A binder for this site on the ribosomal silencing factor RsfS from Bacteroidota had to cover exposed tryptophans and aliphatic side chains while accommodating the acidic groups and backbone polar atoms among them. Every structure and outcome below was computed, and none was measured in a laboratory.

Target sequence: MKKKSAKSETEILVAEIVKGLEEKKGKNIVSLDLRGISNSVADFYVVCGGDSNTHVNALSGSVEVEVQKALDDKPWHIEGTSNGEWVLMDYVNVVVHIFQREQREHYNIEGLWADAVVKEYDEVA

Starting minibinder, 65 residues: PTIEELYHEGMRLLKQIRESDSERRRDRLFDRLYEVYDEMKKITPPQAELVMRMIRILEKHFRGR

Predicted complex (target, then binder):
């Protein structure tokens, strides 16, 4: 159940990022709420899977479009689009990681945030 | 220290670099961040690369590389 209240700018940003990922059928979308972890680099990580380098790049592009349309916001930096195995989109307070499946398992970023509050967005389980 | 503790220290250092107005302080923070990366690489090389990608972003932004 989604909350109806407008909380913080970063929560709104996460919602628009997820919307962009859903638009291009991102796999296993999760958010990691890091605000309870002292001095973390960001407020949230958003992690998503893609099936191919083309799919990963389409997900990244969709996120950019949705965030630009909804919030007039651009990532501070994007890394990895030339390869499409792992794209990082840095919105400063929110960091987006889009991995192909094998790369997601390889890097295991979710295992590094054991104390994060996890929200799962995929409805296909 | 565990891989998770090292990673969290790395993320804290990245935030401090991003927030610092001092090139000298950023240089010291980068030095420590590379040490954290090297320690992580000895334990779990793939997870150390998570830190290195962020290092490259900050190097480009703050050091022109």
């Amino acid at each position: 159940m989604k909350k109806k209240s407008a909380k913080s700018e970063t929560e709104i940003l996460v919602a628009e990022i997820v919307k962009g990922l859903e638009e291009k059928k991102g796999k296993n979308i999760v958010s990691l709420d890091l605000r309870g972890i002292s001095n973390s680099v960001a407020d949230f990580y958003v992690v998503c899977g893609g099936d191919s380098n083309t799919h990963v790049n389409a997900l990244s592009g969709s996120v950019e479009v949705e965030v630009q349309k909804a919030l007039d916001d651009k990532p501070w930096h994007i890394e990895g689009t030339s390869n499409g195995e792992w794209v990082l989109m840095d919105y400063v307070n929110v960091v987006v990681h889009i991995f192909q499946r094998e790369q997601r398992e390889h890097y295991n970023i979710e295992g590094l945030w054991a104390d994060a509050v996890v929200k799962e967005y995929d409805e296909v389980a | 220290p565990t891989i998770e503790e090292l990673y969290h220290e790395g993320m804290r250092l990245l935030k401090q670099i991003r927030e610092s107005d001092s090139e000298r302080r950023r240089d010291r923070l980068f030095d420590r961040l590379y040490e954290v990366y090297d320690e992580m690489k000895k334990i779990t090389p793939p997870q150390a690369e998570l830190v290195m990608r962020m290092i490259r972003i900050l190097e480009k932004h703050f050091r022109g590389r």

Helix 1 of the binder lay against target Val41, Leu112 and Trp113, and helix 3 ran from target Tyr107 across Trp86 and Leu88 to Trp76. Each mutant was made from and compared with the best design so far, termed the reference.

For the Tyr7→Phe, Gln47→Ile mutant, predicted binding was far worse. The changes removed the groups that had hydrogen-bonded to target Tyr45 and the Asn108 backbone, respectively. No reliable complex emerged, and their effects could not be separated.

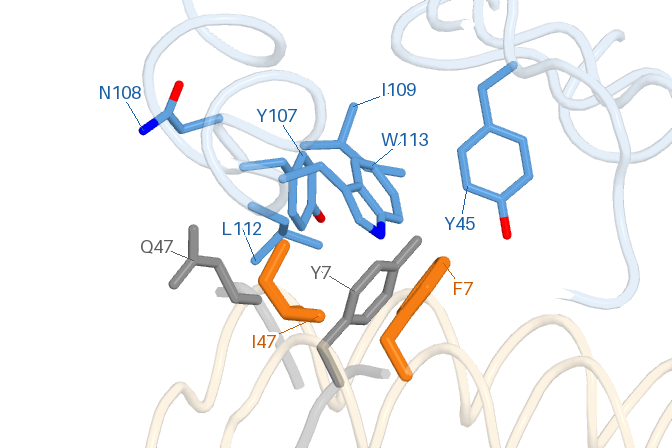
Binder Tyr7→Phe and Gln47→Ile, with old side chains in gray, new ones in orange, and target residues including Tyr45, Asn108 and Leu112 in blue. Each close-up shows one of several predicted models, with close polar atoms joined by dashes; a bond that most other predictions lack is treated as absent in the text.

In silico, the affinity of the Tyr7→Leu, Arg18→Met mutant fell sharply. Binder Tyr7 had rested on target Leu112 and Trp113, while Arg18 had touched target Trp76, paired with Asp90 and hydrogen-bonded to the Val92 backbone. Neither replacement could supply the original polar bonds, a possible reason why the binder was not placed with confidence.

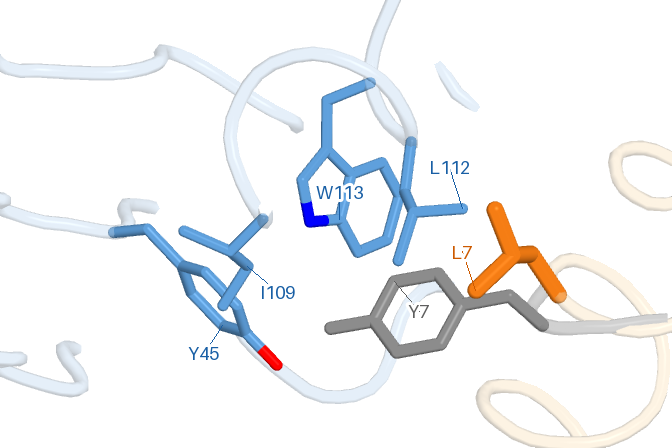
Tyr7→Leu, laid onto the earlier design's pose, beside target Tyr45, Leu112 and Trp113.

Against the target, Gln47→Glu with Leu50→Tyr made for a much poorer predicted binder. Glu47 still touched target Leu112 but lost the backbone bond to Asn108. The bulkier Tyr50 reached target Tyr45 and His97 while giving up Tyr107, and the start of helix 1 lost its hold on Leu112. Either change could have disturbed the fit.

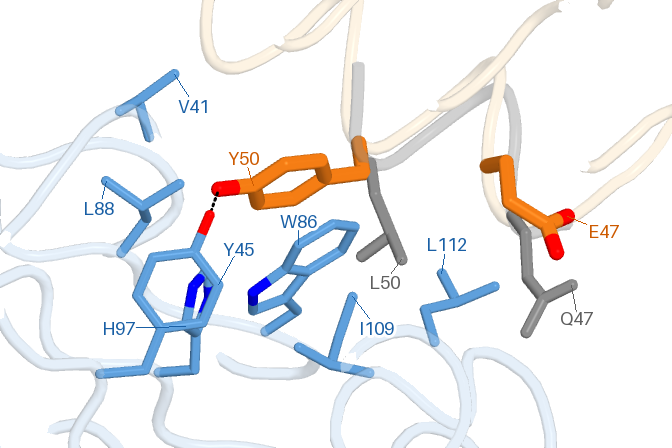
Leu50→Tyr and Gln47→Glu among target Tyr45, Trp86, His97, Ile109 and Leu112.

Introducing Tyr7→Ile and Arg18→Tyr gave a steep decline in computed binding. Isoleucine lacked the ring and hydroxyl of Tyr7, and tyrosine could not replace the charge facing target Asp90. Without a dependable structure, these explanations remained inferences.

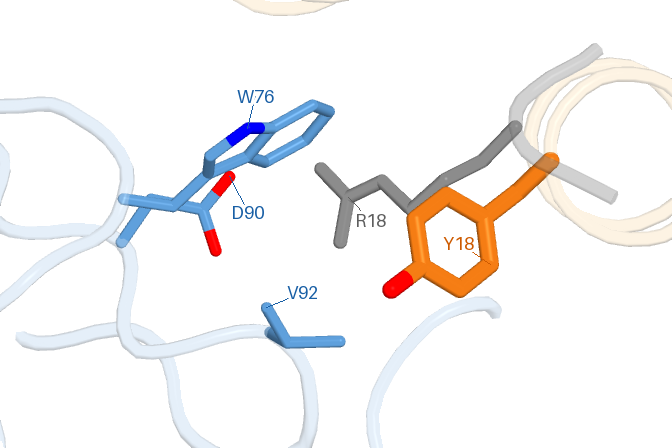
Arg18→Tyr with target Trp76, Asp90 and Val92.

For the His8→Arg mutant, modelled binding was essentially unchanged. Arginine preserved the contact with target Trp113 and the bond to the Leu112 backbone, and added a salt bridge to Asp115. Binder Glu4 meanwhile lost its bond to the target Ala114 backbone, perhaps offsetting the gain.

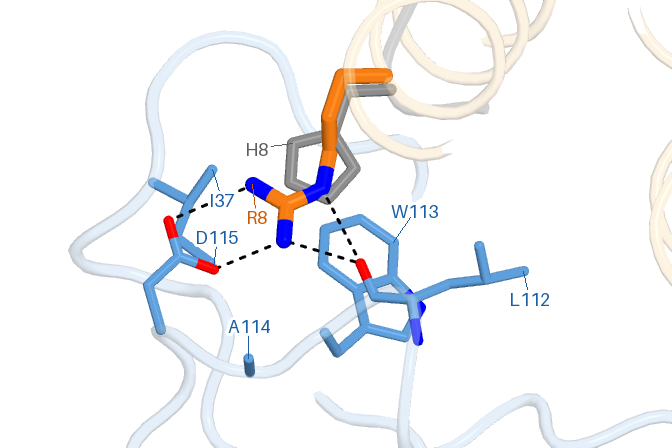
His8→Arg near target Leu112, Trp113 and Asp115.

The computed affinity of the Glu4→Arg mutant was on par with the reference. The change removed a negative charge near target Asp115, but arginine only grazed Leu112 and Ala114, which glutamate had engaged. Binder Tyr7 also lost its hydrogen bond to target Tyr45, suggesting that this bond was dispensable.

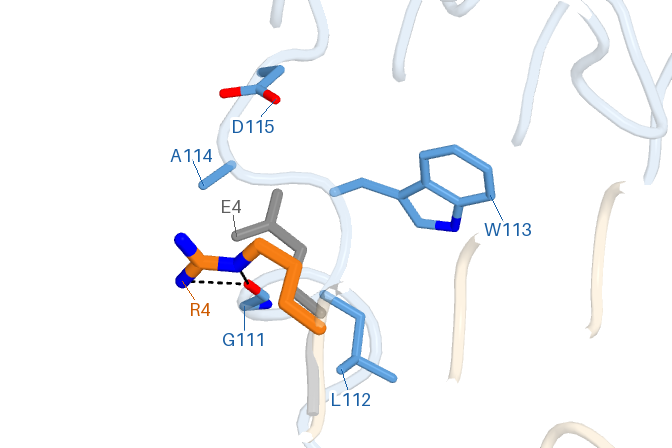
Glu4→Arg beside target Gly111, Leu112, Ala114 and Asp115.

Tyr7→Glu made for a far weaker binder in the prediction. No credible binding arrangement was found. Made alone, this change implicated position 7 directly: a carboxylate was probably a poor substitute for a ring against target Leu112 and Trp113.

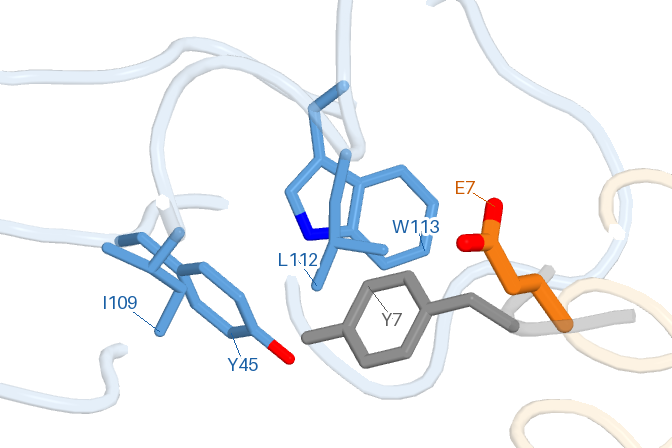
Tyr7→Glu with target Tyr45, Ile109, Leu112 and Trp113.

Introducing Lys15→Arg and Arg53→Gly improved predicted binding. Position 15 exchanged packing against target Val41 for a hydrogen bond to the Ser40 backbone. Glycine surrendered nearly all of Arg53's contact with target Glu79, Trp86 and Leu88, while binder Ile57 gained contact with target Asp90. The new bond or a resettling of helix 3 may have helped, but neither change was tested alone. This mutant became the reference.

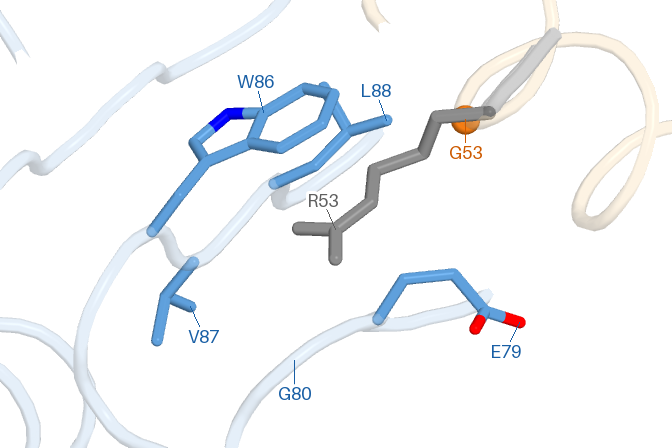
Arg53→Gly opposite target Glu79, Trp86 and Leu88.

For the His8→Arg, His61→Gln mutant, the modelled interface was weaker. Arg8 again paired with target Asp115, and Gln61 stayed on Trp76. However, binder Arg18 and Leu58 lost contact with that tryptophan, and binder Lys60 lost its salt bridge to target Glu79. Because His8→Arg had been neutral earlier, losing the histidine ring at position 61 was the likelier cause.

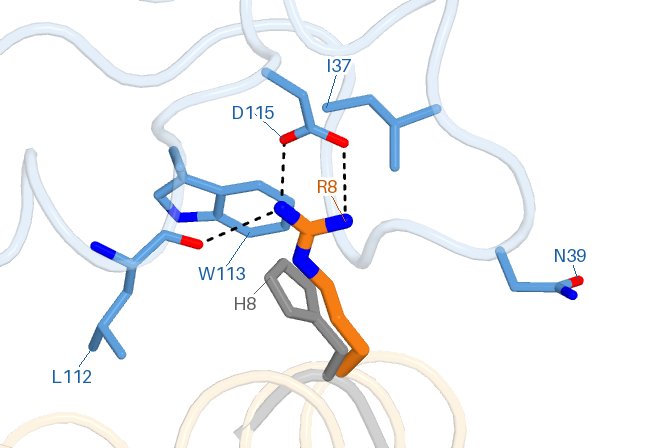
His8→Arg with target Ile37, Trp113 and Asp115.

In silico, the affinity of the Pro46→Gln, Ile57→Tyr mutant dropped far below the reference. Pro46 had lain against target His106 and Tyr107, and Ile57 among target His77, Glu79, Leu88 and Asp90. Tyrosine may have been too large there, but the structure was too uncertain to tell.

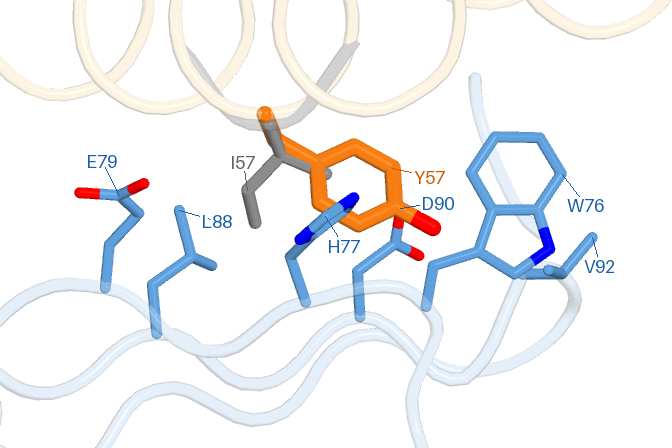
Ile57→Tyr, laid onto the earlier design's pose, among target His77, Glu79, Leu88 and Asp90.

Together, His8→Arg and Leu58→Tyr made for a better predicted binder. Arg8 touched target Ile37 and Trp113 and paired with Asp115, while Tyr58 put an aromatic ring against target Trp76 in place of leucine. Binder Tyr7 bonded to target Tyr45, and binder Arg18 traded its Asp90 salt bridge for a bond to the Val41 backbone. The earlier His8→Arg results pointed toward Tyr58 or the combination as the source of the gain. Both changes were carried forward.

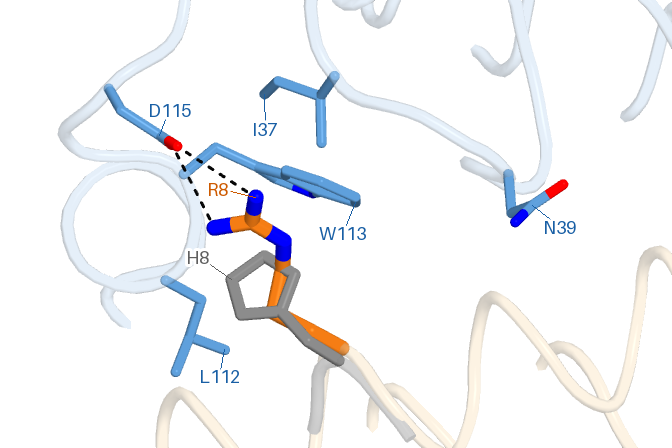
His8→Arg beside target Ile37, Asn39, Trp113 and Asp115.

Introducing Pro46→Ser and Arg56→Leu brought a decline in expected binding. Serine bonded to the backbone of target His106 but no longer covered Tyr107. Leucine still touched target Glu79, though without a complementary charge. Either loss could have mattered.

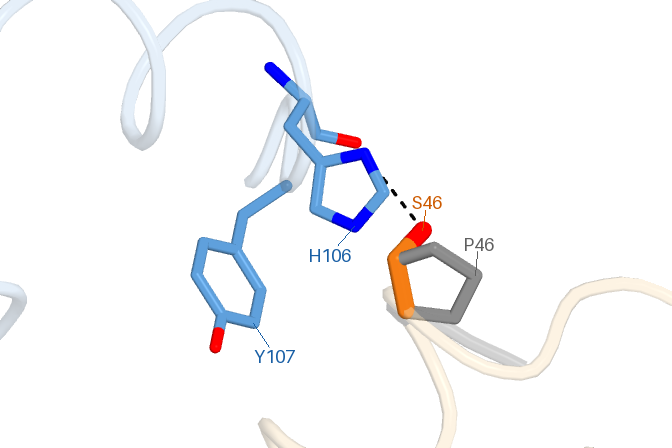
Pro46→Ser against target His106 and Tyr107.

For the Pro46→Lys mutant, the interface was predicted to bind better. Lysine kept the packing against target His106 and Tyr107 and added a salt bridge to Glu85 and a hydrogen bond to Gln103. Its hydrocarbon stem apparently stood in for proline while its amine reached new partners. Although binder Gln47 lost its bond to target Asn108, the mutant became the reference.

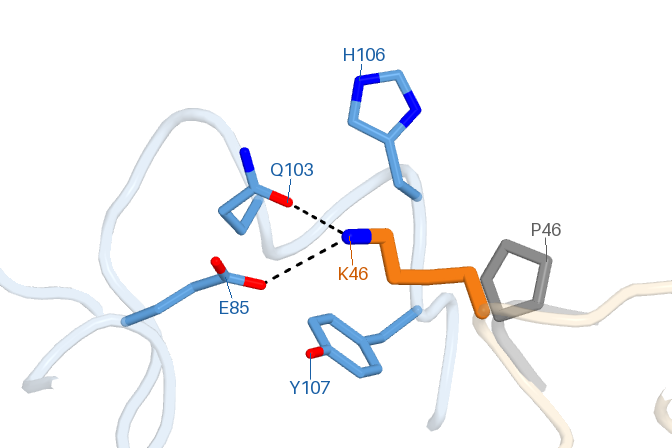
Pro46→Lys with target Glu85, Gln103, His106 and Tyr107.

The computed affinity of the Met11→Phe, Arg18→Met mutant declined severely. Flexible Met11 had fitted against target Val41 and Trp113, where a rigid ring may have been crowded, and Met18 could not reproduce arginine's bond to the Val41 backbone. No trustworthy complex was available to distinguish these possibilities.

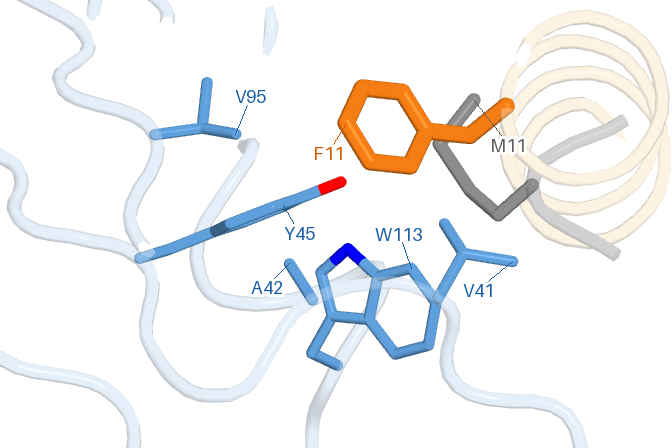
Met11→Phe near target Val41, Tyr45, Val95 and Trp113.

Against the target, Gln47→Tyr made for a much worse modelled binder. Tyrosine retained contact with target Leu112 but lost glutamine's packing and backbone bond at Tyr107. Binder Glu49 engaged Tyr107 instead, and binder Lys46 parted from target Glu85 and Gln103, suggesting that the ring displaced this end of helix 3.

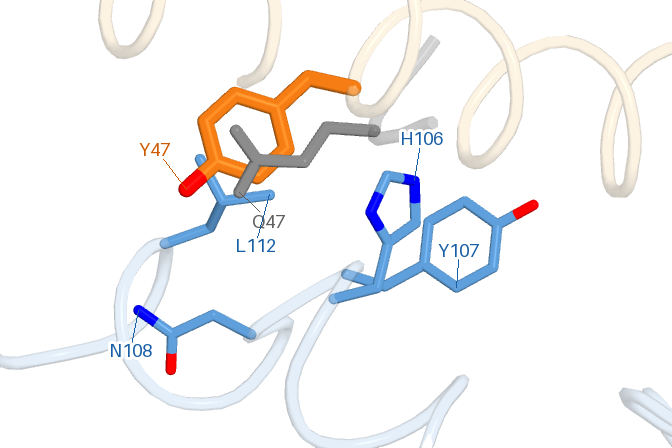
Gln47→Tyr beside target His106, Tyr107, Asn108 and Leu112.

Introducing Glu4→Arg with the reversion Lys46→Pro lowered predicted binding. Arg4 bonded to the backbone of target Gly111, but proline forfeited the links to target Glu85 and Gln103, consistent with the earlier benefit of lysine.

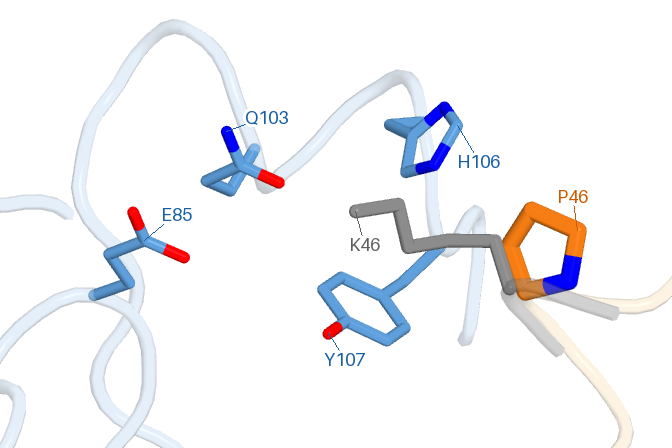
Lys46→Pro with target Glu85, Gln103, His106 and Tyr107.

In silico, Glu4→Arg alone left affinity about level with the reference. Arginine stayed on target Leu112 and replaced the like-charge approach to Asp115 with a salt bridge, so the contacts did not explain the absence of a gain. The change was not kept, and its neutrality implicated Lys46→Pro in the preceding decline.

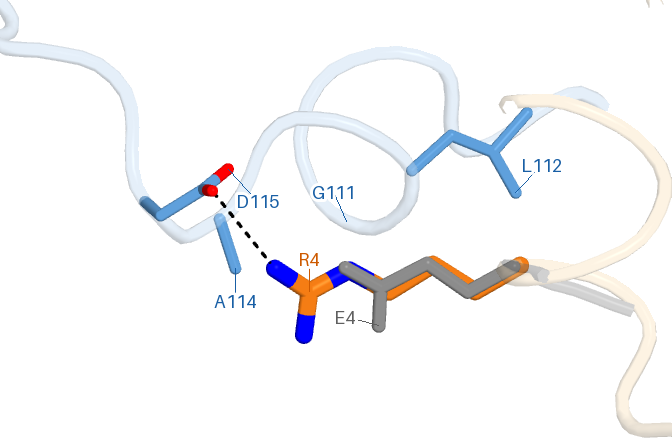
Glu4→Arg near target Gly111, Leu112 and Asp115.

The best design overall carried His8→Arg, Lys15→Arg, Pro46→Lys, Arg53→Gly and Leu58→Tyr. It had a confidently modelled interface and was predicted to bind far better than the start.

Final sequence: PTIEELYREGMRLLRQIRESDSERRRDRLFDRLYEVYDEMKKITPKQAELVMGMIRIYEKHFRGR

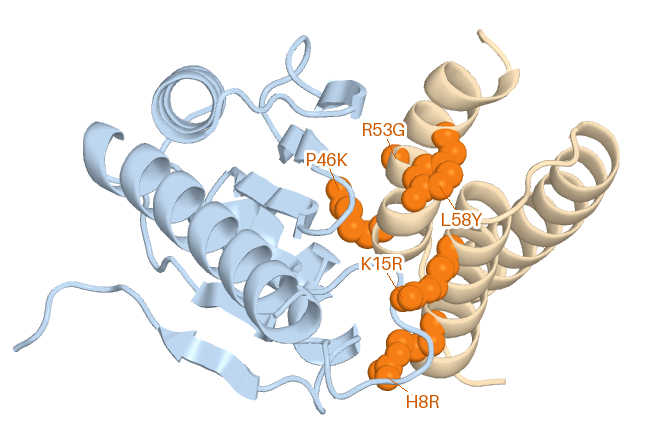
The final complex, with the target in pale blue, the binder in pale orange and side chains differing from the start as orange spheres.

Overall, the predictions favored a nonpolar core bordered by long, mostly basic side chains. On binder helix 1, Tyr7 and Met11 covered target Leu112, Trp113 and Val41, while Arg8, Arg15 and Arg18 donated hydrogen bonds to the target backbone. On helix 3, aliphatic Leu50, Met54 and Ile57 covered the area around target Trp86 and Leu88, and the rings of Tyr58, His61 and Phe62 gathered at target Trp76. Binder position 53 needed no side chain, at least alongside Arg15.

Single changes gave the firmest guidance, favoring lysine at binder position 46 to reach target Glu85 and Gln103, glutamine over tyrosine at 47, and tyrosine over glutamate at 7. Paired changes argued more tentatively against replacing binder Arg18 or His61, or placing aromatic rings at 11, 50 or 57. A salt bridge to target Asp115 alone brought no predicted benefit.